# Design review: a minibinder against 2-ODD-C23.2

The starting design is a helical minibinder of 114 residues, modelled against homoarginine-6-hydroxylase 2-ODD-C23.2 from Arabidopsis thaliana.

Target sequence: MVIYHRKVVFTYVRAKRFYHFLNIEMVTDFKSLLPVIDISPLLAKCDDFDMAEDAGVVEVVGKLDRACRDVGFFYVIGHGISDDLINKVKEMTHQFFELPYEEKLKIKITPTAGYRGYQRIGVNFTSGKQDMHEAIDCYREFKQGKHGDIGKVLEGPNQWPGNPQEYKDLMEKYIKLCTDLSRNILRGISLALGGSPYEFEGKMLRDPFWVMRIIGYPGVNQENVIGCGAHTDYGLLTLINQDDDKTALQVKNVDGDWIPAIPIPGSFICNIGDMLTILSNGVYQSTLHKVINNSPKYRVCVAFFYETNFEAEVEPLDIFKEKHPRKETSQVAKRVVYGQHLINKVLTTFANLVENS

Starting design: DERVKRLIEIAEELLKYAEELIKNGDLEEAIKAAEWLLLEVKYLIFLARMLMEQGDLEAARRLLQLATELINLAQEIVDLALKLNPDSEEAKRLLEEVKKLIDRLEQLLEEIKN

Binder helix 2 forms most of the interface. Its W36 rests against target R206 and D207, its E40 pairs with target R206, and its L39, K42, Y43 and F46 lie along the target loop from S196 to E201. From helix 1, E13 pairs with target K203 and L14 touches target R206. From helix 4, L101 and R104 cover target F49.

All structures and shifts in binding described here are computed, not measured. Each round modifies the working design, meaning the best design so far, and is compared with it.

## Around target K203 and R206

In round 1, the I10R, Y17E, L47A variant of the binder is predicted to lose a little affinity. E17 forms salt bridges with target K203 and R206, where tyrosine had no lasting contact. R10 gives up isoleucine's faint touch on target R206, and position 47 stays out of contact. The binder also loses E40's bridge to target R206, Y43's packing against target S196 and R49's hydrogen bond to the target F49 backbone. An acid suits this basic patch, but it may only be trading one interaction for others. The changes are dropped.

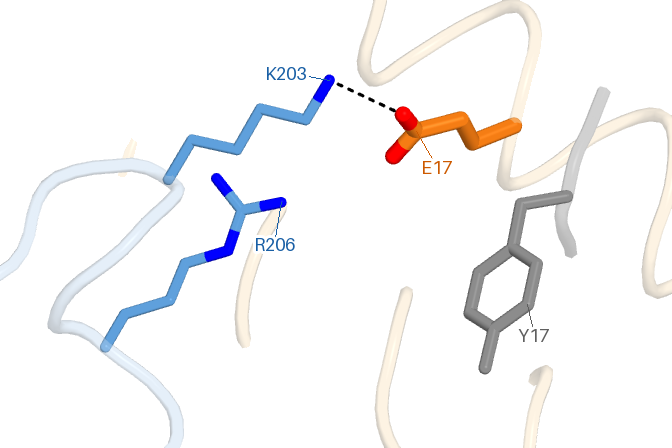
Y17E beside target K203 and R206, with the old side chain in gray, the new one in orange and target residues in blue. The close-ups each come from a single predicted structure, whose polar contacts are dashed; the discussion ignores those that don't recur across predictions.

Round 2 tries I10Y, W36E and K42W, and modelling suggests a large loss of affinity. The variant cannot be placed reliably on the target, so its contacts cannot be interpreted. The changes remove the indole lying against target R206 and D207 and the lysine lying against target F49 and Y198. Either loss could matter, but neither is tested alone.

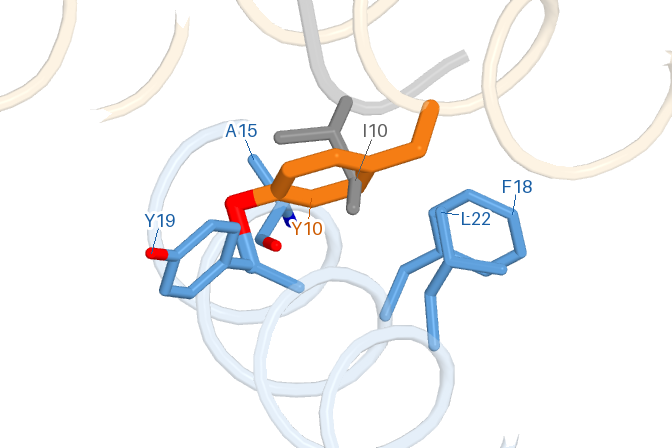
I10Y, with the old binder laid onto the new pose and target A15, F18, Y19 and L22 drawn.

Carrying I10Y, E13L and Y17E in round 3, the binder is expected to bind slightly worse than the working design. Y10 lies against target K203 and R206 and hydrogen-bonds to the latter, which also pairs with binder E17. L13 touches target K203 but cannot keep glutamate's salt bridge. Binder L14 and E40 let go of target R206, and binder R49 again loses its backbone hydrogen bond. The new contacts apparently fall short of repaying these losses.

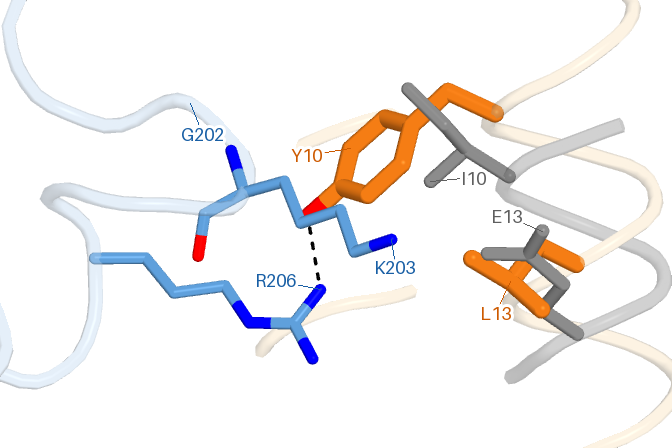
I10Y and E13L with target G202, K203 and R206.

In round 4, the I10M, E13Y, Y17E variant loses predicted affinity. M10 reaches target K203, but Y13 forfeits the salt bridge to that lysine, and neither Y13 nor E17 finds a steady partner. Binder R49's hydrogen bond to target F49 also goes. Methionine packing seems a poor return for these polar contacts, even though binder E53 no longer sits close to the like-charged target E53.

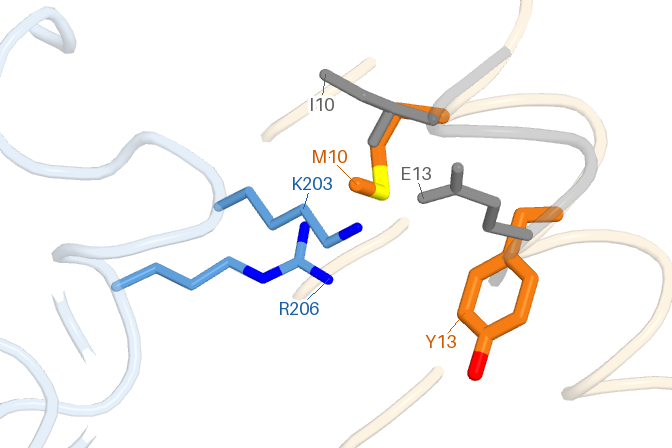
I10M and E13Y with target K203 and R206.

Round 5 combines I10W and Y17E, and modelling indicates weaker binding. W10 settles against target G202 and K203, while E17 has no stable contact. Binder L14 and E40 both disengage from target R206, which suggests that the bulky ring gains its packing at a cost to its neighbors. The starting sequence remains the working design.

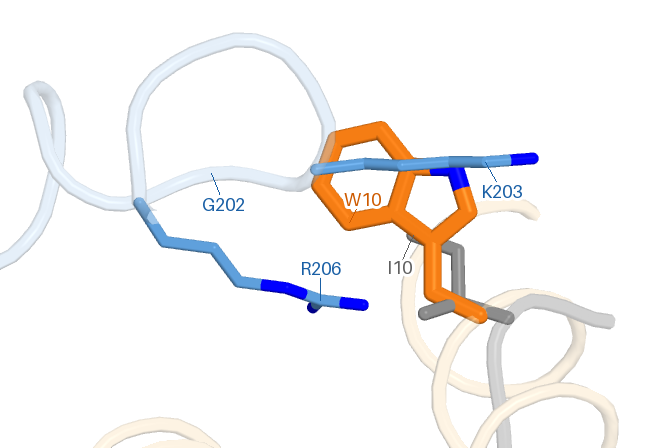
I10W with target G202, K203 and R206.

## Helix 2 beside target S196, E199 and E53

With R3A, I10A, Y17E and L47Y in round 6, the binder is predicted to bind better than the working design. Where L47 made no steady contact, Y47 packs against target S196 and I319 and hydrogen-bonds to target E199. Tyrosine plausibly suits this spot because its ring spans the gap and its hydroxyl can meet a carboxylate. The alanines remove only glancing contacts. Binder E17 pairs with target R206 as L14 and E40 release it, while binder R6 and E13 gain packing on target D318 and K203, respectively. All four changes are carried forward, with Y47 a likely contributor that is not tested alone.

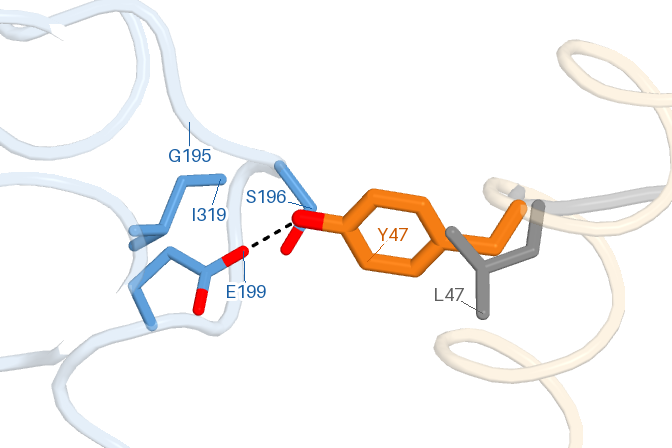
L47Y with target G195, S196, E199 and I319.

In round 7, the R49K variant keeps about the same computed affinity. Lysine bridges to target D50 and E53 just as arginine does in the working design, so either positive side chain appears to serve. Other contacts shift with no clear net effect: binder Y43 gains hydrogen bonds to the backbone of target Y198 and G202, while binder E17 loses its bridge. R49 is retained.

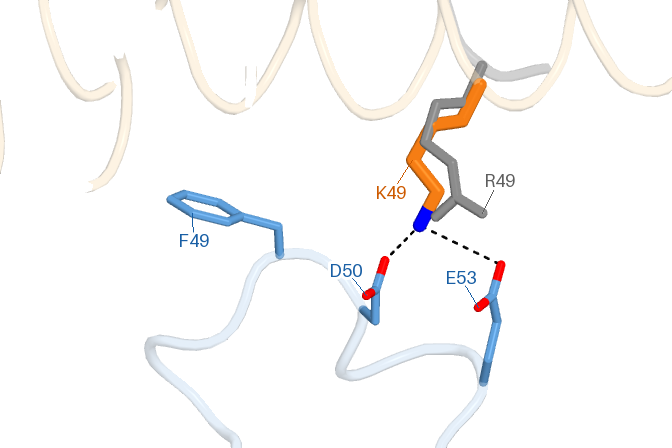
R49K with target F49, D50 and E53.

Round 8 introduces A3R, A10L and Y47L, and modelling points to a large drop in affinity. L47 keeps none of tyrosine's contacts with target S196, E199 and I319. L10 now touches target K203 and R3 grazes target I319, but binder R6 and E13 lose their packing. The result fits an important role for Y47, though the other changes may share responsibility.

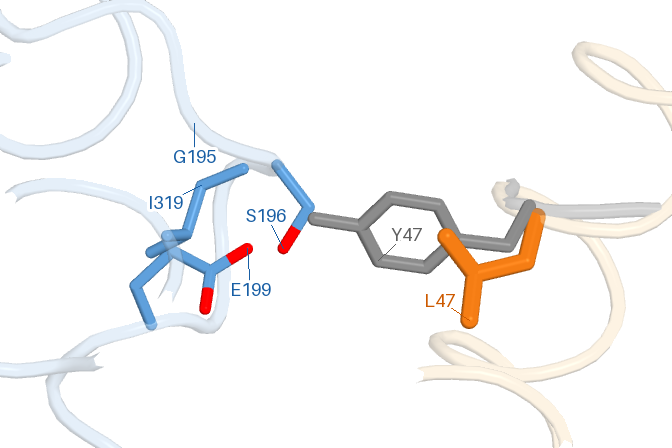
Y47L with target G195, S196, E199 and I319.

Carrying A3R, A10F and Y47L in round 9, the binder is expected to bind far worse than the working design. This time R3 packs against target I319 and pairs with target E322, and F10 lies on target K203. L47 again has no steady partner, and the binder loses the R6 and E13 packing along with E17's bridge. New contacts from helix 1 do not appear to make up for the missing tyrosine.

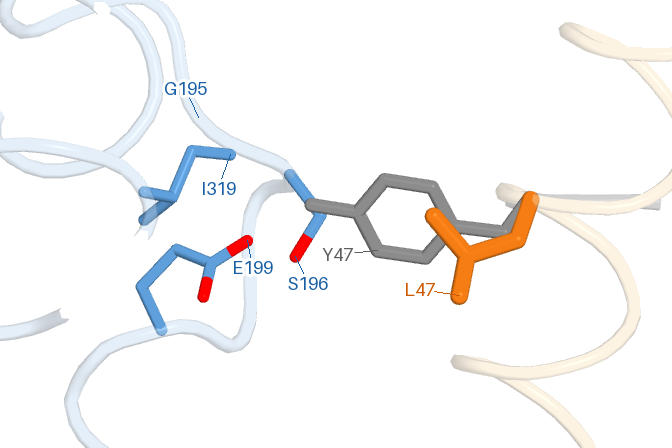
Y47L shown against target G195, S196, E199 and I319.

## The target loop around Y198 and the flanks of the interface

In round 10, the A10R, L39I, I45F variant gains a great deal of predicted affinity. Unlike alanine, R10 reaches the target loop, hydrogen-bonding to the backbone of Y198 and E201 and resting on G202. Arginine's long side chain and hydrogen-bond donors suit exposed carbonyls, which may outweigh its closeness to the positive target R206. I39 keeps leucine's packing on target Y198 and E201, and position 45 remains out of contact. Binder L14 and E40 regain target R206 and W36 hydrogen-bonds to its backbone, while binder E17 loses its bridge and Y43 releases target S196 and E199.

All three changes enter the working design, and their effects cannot be separated. R10 found no steady partner in round 1, so any benefit from it probably depends on the surrounding sequence.

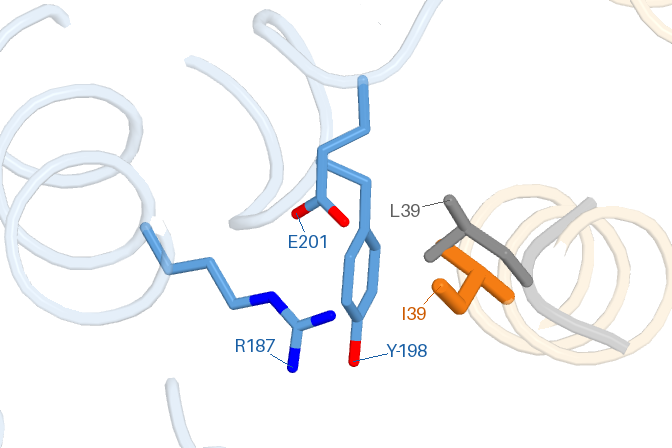
L39I with target R187, Y198 and E201.

Round 11 tests V4L, E9R and L27Y, and modelling suggests that affinity is essentially unchanged. None of these positions holds a contact with the target before or after, which fits the outcome. The changes are not kept.

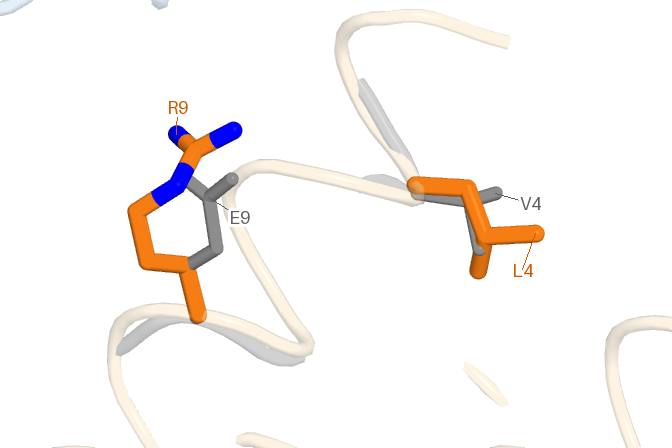
V4L and E9R, with no target residue close enough to be drawn.

With R6H, W36K and R104F in round 12, the binder is predicted to bind far worse than the working design. H6 still touches target D318 and hydrogen-bonds to it, but lacks arginine's salt bridges to target D318 and E322. K36 still touches target R206, yet loses tryptophan's hydrogen bond to that residue's backbone and its packing on target D207. It also brings positive charge to an already basic spot. Binder E17 replaces E40 as the partner of target R206, and F104 preserves the packing on target F49. Positions 6 and 36 are thus the likelier causes, though neither is isolated.

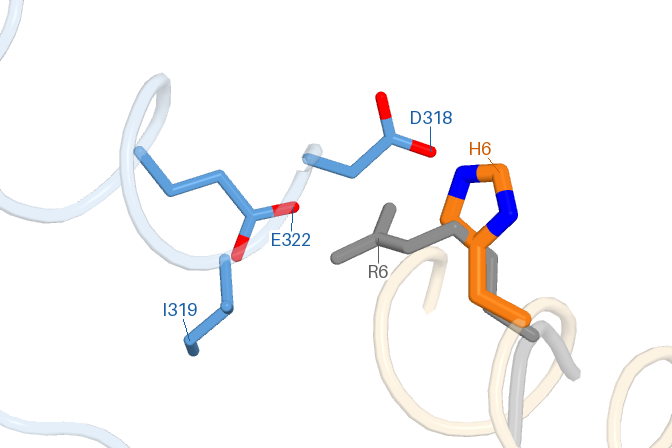
R6H with target D318, I319 and E322.

In round 13, the E19K, A30L variant shows a slight gain in computed affinity. Neither position contacts the target steadily in either form, although binder E29 gains a salt bridge to target K143. A small adjustment of the helices is possible, but the contacts offer no direct explanation. Both changes are carried forward.

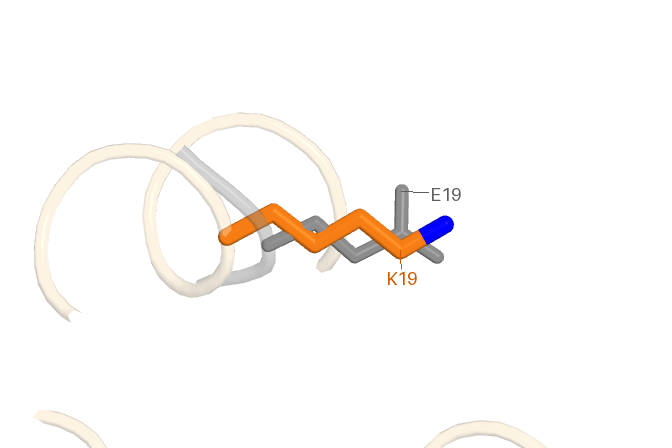
E19K, with no target residue near enough to be drawn.

Round 14 makes the changes A3R and E40D, and modelling suggests that the binder retains about the same affinity. R3 pairs with target E322, where alanine had no contact, and the shorter D40 preserves the bridge to target R206. Binder K42 comes close to the like-charged target R187, perhaps offsetting the new pair. The working design stays as it is.

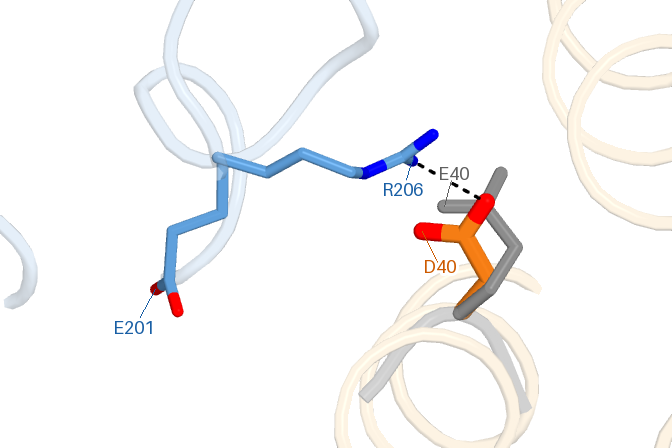
E40D with target E201 and R206.

## The whole interface

The best design overall comes from round 13 and is predicted to bind far better than the start, with a confidently modelled interface. It differs from the starting design by R3A, I10R, Y17E, E19K, A30L, L39I, I45F and L47Y.

Final design: DEAVKRLIERAEELLKEAKELIKNGDLEELIKAAEWLLIEVKYLFFYARMLMEQGDLEAARRLLQLATELINLAQEIVDLALKLNPDSEEAKRLLEEVKKLIDRLEQLLEEIKN

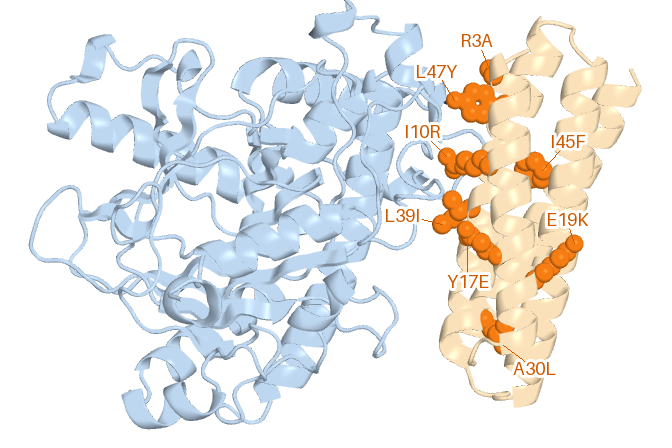
The whole final complex, with the target in pale blue, the binder in pale orange and side chains that differ from the start as orange spheres.

The predictions favor a binder that covers the target loop from S196 to D207 with side chains able both to pack and to hydrogen-bond. Here these are Y47 at target S196 and E199, R10 at the target Y198 backbone and G202, and W36 at target R206 and D207, supported by packing from binder I39, Y43 and F46. These assignments are inferred from contacts and grouped changes.

Around that center, the models favor complementary charge: acids at binder 13 and 40 for target K203 and R206, acids at 26 and 29 for target K143, arginine at 6 for target D318 and E322, and arginine or lysine at 49 for target D50 and E53. Binder L101 and R104 continue to cover target F49.

The predictions argue against returning binder position 47 to leucine, putting a charged residue at 36, or giving up the salt bridges at 6 and 13. New hydrophobic or aromatic residues at binder 10 appear only in variants with weaker predicted binding, even when they add contacts, so each new contact should be weighed against those it displaces.